# Shaping a minibinder for dynein light chain roadblock-type 2

How does a small helical protein settle on a surface where oily side chains lie among charged and polar ones? It has to cover the oily patches while leaving the polar groups with water or a suitable partner. That is the problem posed by our target, dynein light chain roadblock-type 2 from Caligus.

The target sequence: MMLVEEMEEKFNRIVSHTRNEDVLGGLIIDEEGSVIKSSLDNKLTETYADFLAELVGSARKLFKNIEDDVTFLRYSTKKFNVMIALDKNFLFIVLTSSYIVASN

Our starting binder, 72 residues long: MNAFERLSPENQQKIIDQKEAILAEVEAEMEENGEEEYSSEQMARYFRPMYRLHKKLGMTPNEFSDSVFYLQ

This is the structural model for those sequences.
């Protein structure tokens, strides 16, 4: 299996956990904010990559002091739900919203 | 035509050379350790410098993603 394909399969498994939420987009970044894959436009991609890498870094530092590690973060804003699956070196990010899904 | 194909042949070769050098190192490490799947650290060793080179060559994040999938 090619390295890039293995990364994409991990991302797709995370998307399968969004249950009853409309997927707006996805993003895979490293812990420094470097973008691996994105379905967002380039401006949003760069903004979210930098912000979320910093946010996750802070969250990890908090739990490292008690020898724990963060594996999943979910938060909601007025516009989005954001789900972040954390790996040692990568963040797998899915954005959803809570609105009625148009039929077909 | 994807962003990789739009690069000069010289810049295309820089990317190919980097890809091949990194994968050769990673795959040799996997063979030495009896590993069958890429580790998170090995994936980071590939994607981090590849992203930096693509960005240096003027690619956007989406163009980088398209290029990396094309090369694989």
């Amino acid at each position: 299996m090619m390295l890039v394909e293995e990364m994409e399969e991990k991302f797709n498994r995370i998307v399968s956990h969004t249950r009853n939420e409309d997927v707006l987009g996805g993003l895979i970044i490293d812990e420094e904010g470097s973008v691996i894959k994105s379905s967002l436009d380039n401006k949003l991609t760069e903004t979210y990559a930098d912000f979320l890498a910093e946010l996750v870094g802070s969250a990890r530092k908090l739990f490292k002091n008690i020898e724990d590690d963060v594996t999943f973060l979910r938060y909601s804003t007025k516009k989005f739900n954001v789900m972040i699956a954390l790996d040692k070196n990568f963040l797998f990010i899915v954005l959803t919203s809570s609105y009625i899904v148009a039929s077909n | 035509m994807n962003a990789f194909e739009r690069l000069s042949p010289e810049n295309q070769q820089k990317i190919i050379d980097q890809k091949e050098a990194i994968l050769a190192e990673v795959e040799a490490e996997m063979e030495e350790n009896g590993e069958e799947e890429y580790s998170s650290e090995q994936m980071a060793r590939y994607f981090r410098p590849m992203y930096r080179l693509h960005k240096k060559l003027g690619m956007t994040p989406n163009e980088f993603s398209d290029s990396v999938f094309y090369l694989q």

Every structure and outcome here is computed, and only experiments could confirm the predicted effects on binding. Each step makes a substitution in the working design, the best so far, and is compared with it. At the outset, the binder has no reliably predicted position on the target.

## 1. Q72→E

We begin at the binder's last residue, where Q72→E ranks about the same. An amide becomes an acid, but neither version docks convincingly, so we have no contacts to compare. Q72 stays.

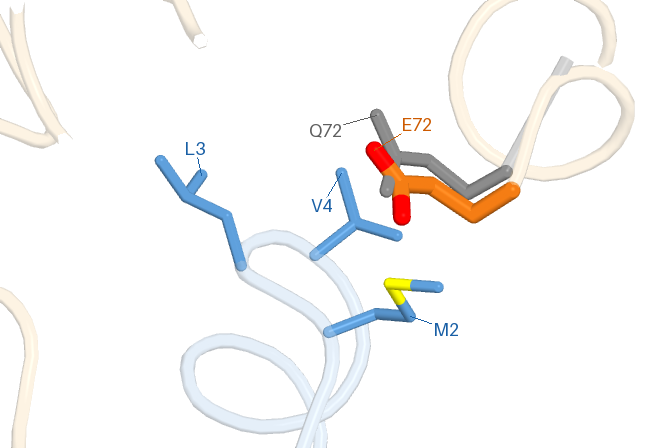
Q72→E near target M2, L3 and V4, with the old side chain gray, the new one orange and target residues blue. Each close-up shows one of several predicted models, with close polar atoms joined by dashes; the text follows the consensus of the predictions, so the two can differ.

## 2. M43→V

In the binder's second helix, M43→V ranks worse. Valine is shorter than methionine and less suited to a helix. Either could matter, but with both placements uncertain, contacts cannot tell us.

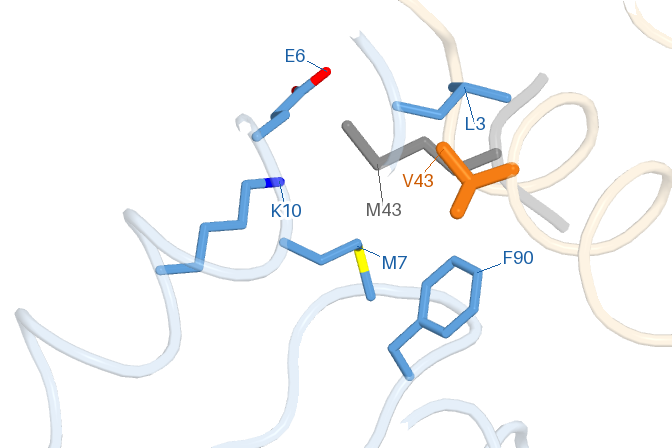
M43→V with target L3, E6, M7, K10 and F90.

## 3. R48→D

Further along that helix, R48→D gives a worse-ranking design. It trades a long, positive side chain for a short, negative one. Again we lack a trustworthy complex to explain the result, and the starting sequence stands.

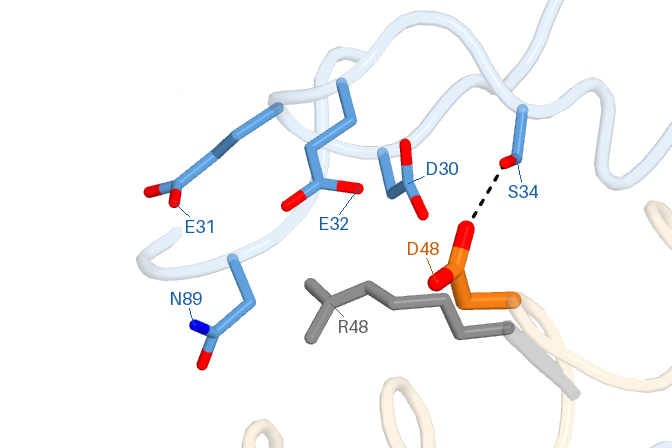
R48→D with target D30, E31, E32, S34 and N89.

## 4. F47→Y

Next door, F47→Y ranks better and becomes the working design. We now have a credible complex, in which the tyrosine rests against target L3, M7 and I36. An aromatic ring suits these oily neighbors, although phenylalanine offers one too. The added hydroxyl may favor this arrangement, but it shows no hydrogen bond to the target at this stage.

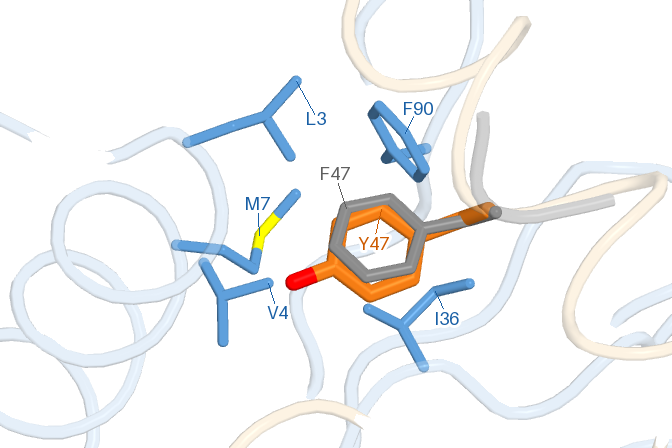
F47→Y with target L3, V4, M7, I36 and F90.

## 5. V68→I

Moving to the third helix, we try V68→I, and the design ranks worse. The valine lies against target V4; with isoleucine, the docking becomes uncertain. Both are hydrophobic, so perhaps there is little room for an extra carbon.

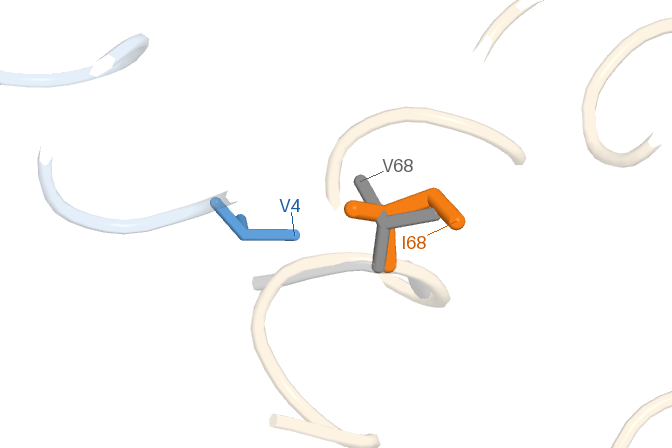
V68→I beside target V4.

## 6. Y46→L

With Y46→L, back in the second helix, the binder ranks far worse. The tyrosine covers target L3 and V4, and leucine leaves no dependable placement. Being oily seems insufficient here: the ring's breadth or its hydroxyl may be needed.

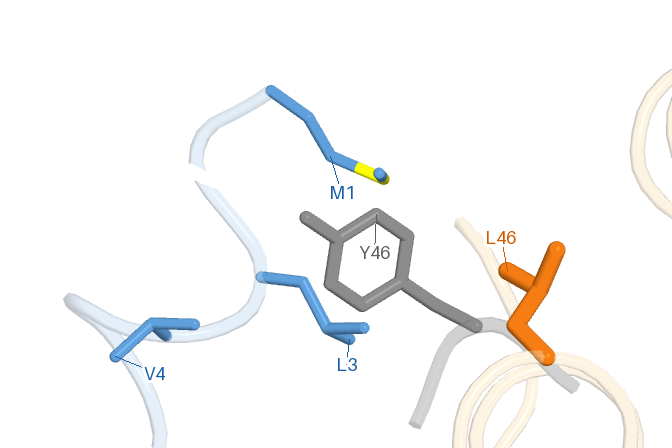
Y46→L with target M1, L3 and V4.

## 7. M43→A

M43→A ranks worse than the working design. We can now see the methionine reaching among target L3, M7 and F90, and also touching E6 and K10. With alanine, no clear docking survives. A lone methyl group probably leaves this space unfilled, and short reach could account for valine in step 2 as well.

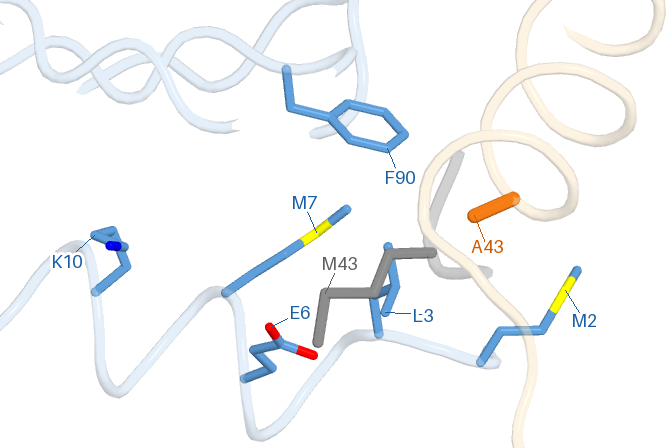
M43→A with target M2, L3, E6, M7, K10 and F90.

## 8. A44→E

One residue on, A44→E comes out ranking worse. Alanine fits against target N89 and F90. Glutamate keeps those contacts and hydrogen-bonds to N89, but it also presses against target D30, acid against acid.

Elsewhere, binder S40 gains contact with target K88, while binder M43 leaves target K10 and binder R48 loses its salt bridge to target E31. The repulsion and these losses plausibly outweigh the new hydrogen bond.

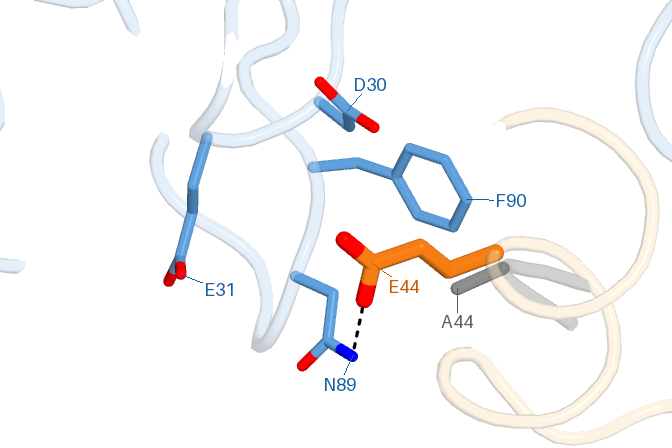
A44→E with target D30, E31, N89 and F90.

## 9. E41→L

Near the start of the second helix, E41→L ranks far worse. The glutamate only grazes target N89, yet with leucine the complex is no longer well defined. So light a contact hardly explains this. An acid near a helix's amino end often stabilizes it, which may be what we lose.

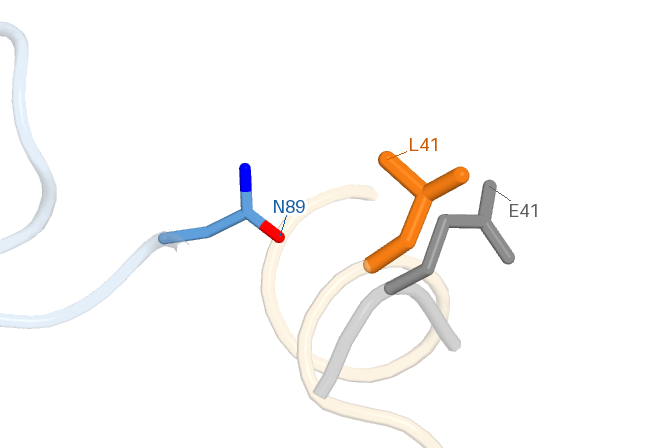
E41→L beside target N89.

## 10. L23→P

L23→P, in the first helix, leaves the design ranking far worse. Leucine touches target L3, whereas the proline variant finds no convincing position. Proline lacks the backbone NH that a helix uses for hydrogen bonding, so the damage may extend to the binder's own fold.

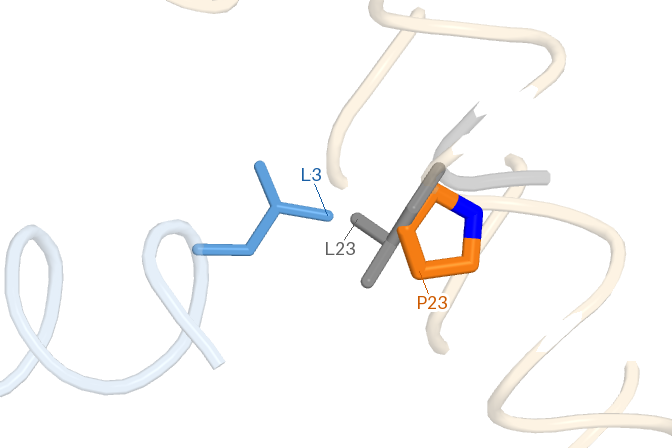
L23→P beside target L3.

## 11. M43→F

We try M43→F, and it ranks far worse. Methionine's contacts around target L3, M7 and F90 give way to an uncertain docking. Two smaller side chains and now a rigid ring have all fared worse, suggesting that this spot favors length combined with flexibility.

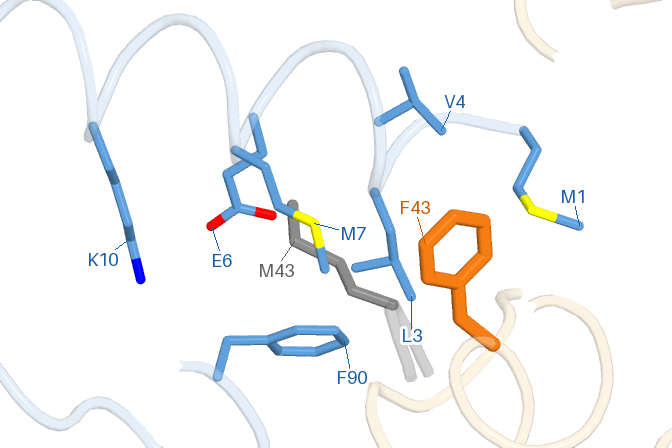
M43→F with target M1, L3, V4, E6, M7, K10 and F90.

## 12. Y51→Q

Later in the second helix, Y51→Q ranks worse. Tyrosine leans on target S34 and V35, at the approach to a strand, and glutamine yields no reliable complex. The smaller side chain may simply fall short of this surface.

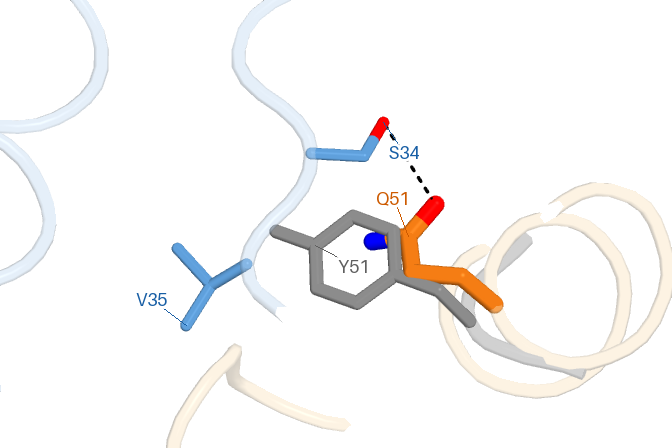
Y51→Q with target S34 and V35.

## 13. E37→Y

In the loop before the second helix, E37→Y ranks far worse. The glutamate sits near target E6, so removing its charge might seem helpful, yet the tyrosine variant has no settled placement. The contacts do not explain this result.

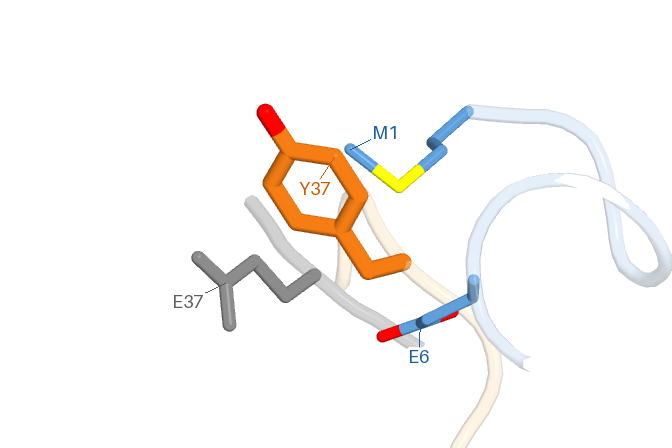
E37→Y with target M1 and E6.

## 14. N62→Y

Early in the third helix, N62→Y produces a design that ranks far worse. The asparagine hydrogen-bonds to the backbone of target L40, and to target N42 through both its side chain and its backbone. With tyrosine, the predicted docking dissolves into uncertainty. A bulky ring probably cannot reproduce the close geometry of that small amide.

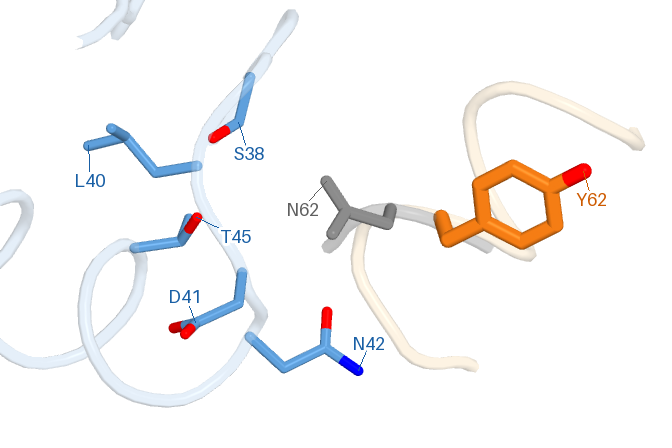
N62→Y with target S38, L40, D41, N42 and T45.

## 15. Y51→R

Y51→R ranks better, and we carry it forward alongside Y47. Where tyrosine leans on target S34 and V35, arginine hydrogen-bonds to the V35 backbone and lies against I36. Its long stem and hydrogen-donating tip may achieve what the shorter glutamine cannot.

Other contacts adjust too. Binder Y47 gains target F90, and binder F64 gains target I36. Meanwhile, binder M43, T60 and P61 lose their links to target K10, N42 and E46, respectively.

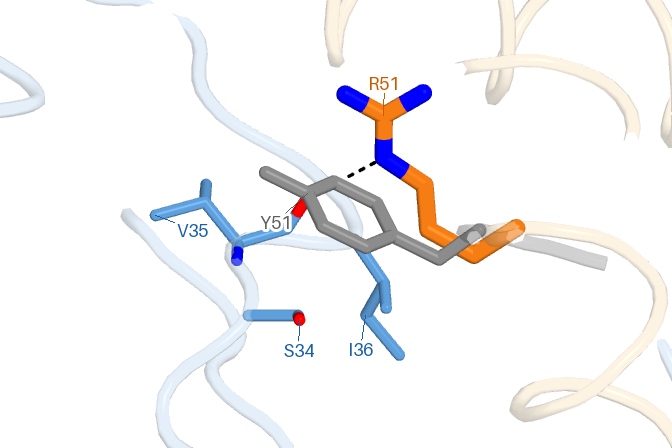
Y51→R with target S34, V35 and I36.

## 16. P49→S

Within the second helix, P49→S ranks far better and joins the working design. Neither residue makes a lasting contact with the target, but the whole binder shifts. Binder Y38 moves from target M2 and L3 to M1. Binder S40 gives up a hydrogen bond to target D87, forms one to the N89 backbone and settles against K88.

The effect appears indirect. Serine restores a backbone NH and may relax the helix, letting its neighbors fit the target differently.

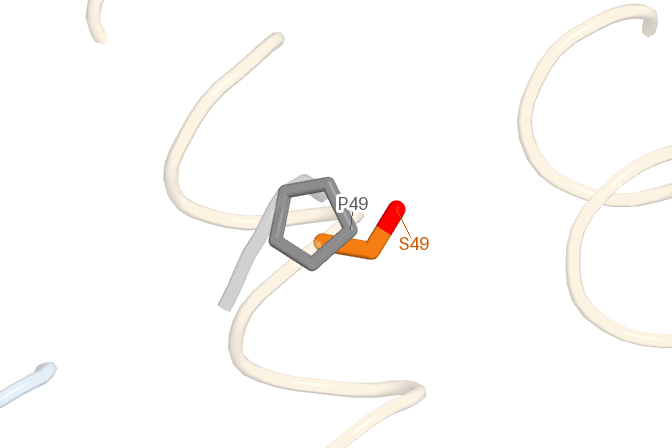
P49→S, with the old binder laid onto the new pose and no target residue near enough to draw.

## 17. Y47→V

With Y47→V, the design ranks far worse. By now the tyrosine contacts target M1, I36 and F90 and hydrogen-bonds to the M2 backbone. Valine has neither the reach nor the hydroxyl, and no credible complex remains. Together with step 4, this suggests that both ring and hydroxyl count. We keep Y47.

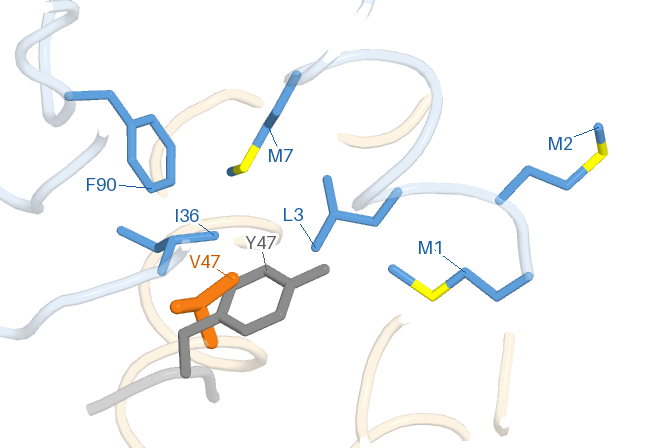
Y47→V with target M1, M2, L3, M7, I36 and F90.

## The resulting design

The best design overall comes from step 16 and carries F47→Y/P49→S/Y51→R. It ranks far better than the start, and its interface is predicted with confidence.

Its sequence: MNAFERLSPENQQKIIDQKEAILAEVEAEMEENGEEEYSSEQMARYYRSMRRLHKKLGMTPNEFSDSVFYLQ

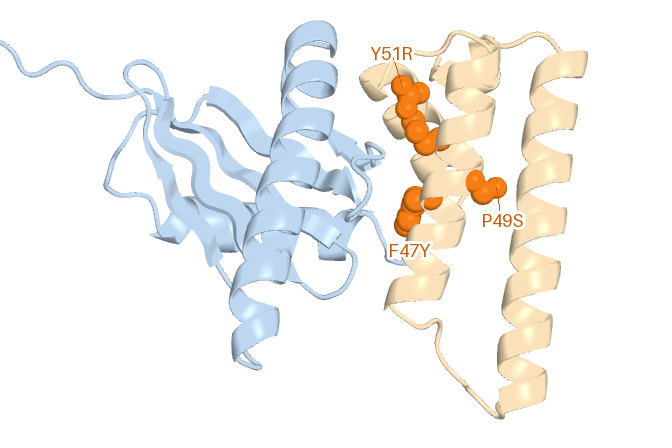
The final complex, with the target pale blue, the binder pale orange and side chains that differ from the start as orange spheres.

## What this target wants

The predictions favor a hydrophobic center covering target M1, M2, I36 and F90. The binder's second helix supplies it with a flexible methionine at 43, a small alanine at 44 and tyrosines at 46 and 47. From the third helix, F64 also covers target I36, and F69 lies against target V4, M7, I36 and K37, though neither position is varied here.

Around that center, the models favor well-placed polar groups. Binder R48 pairs with target D30 and E32, and in the final arrangement binder R51 pairs with target E46. Small hydrogen-bonding side chains complete the rim: binder S40 meets target N89, binder T60 and N62 meet target N42, and binder S65 meets the backbone of target I36.

On the binder, the predictions argue against acids at 44 and 48, smaller aliphatic residues at 46 and 47, added bulk at 62 and 68, and swapping E37 or E41 for the more hydrophobic residues tried. They also disfavor proline at helical positions 23 and 49, even though 49 has no steady contact with the target.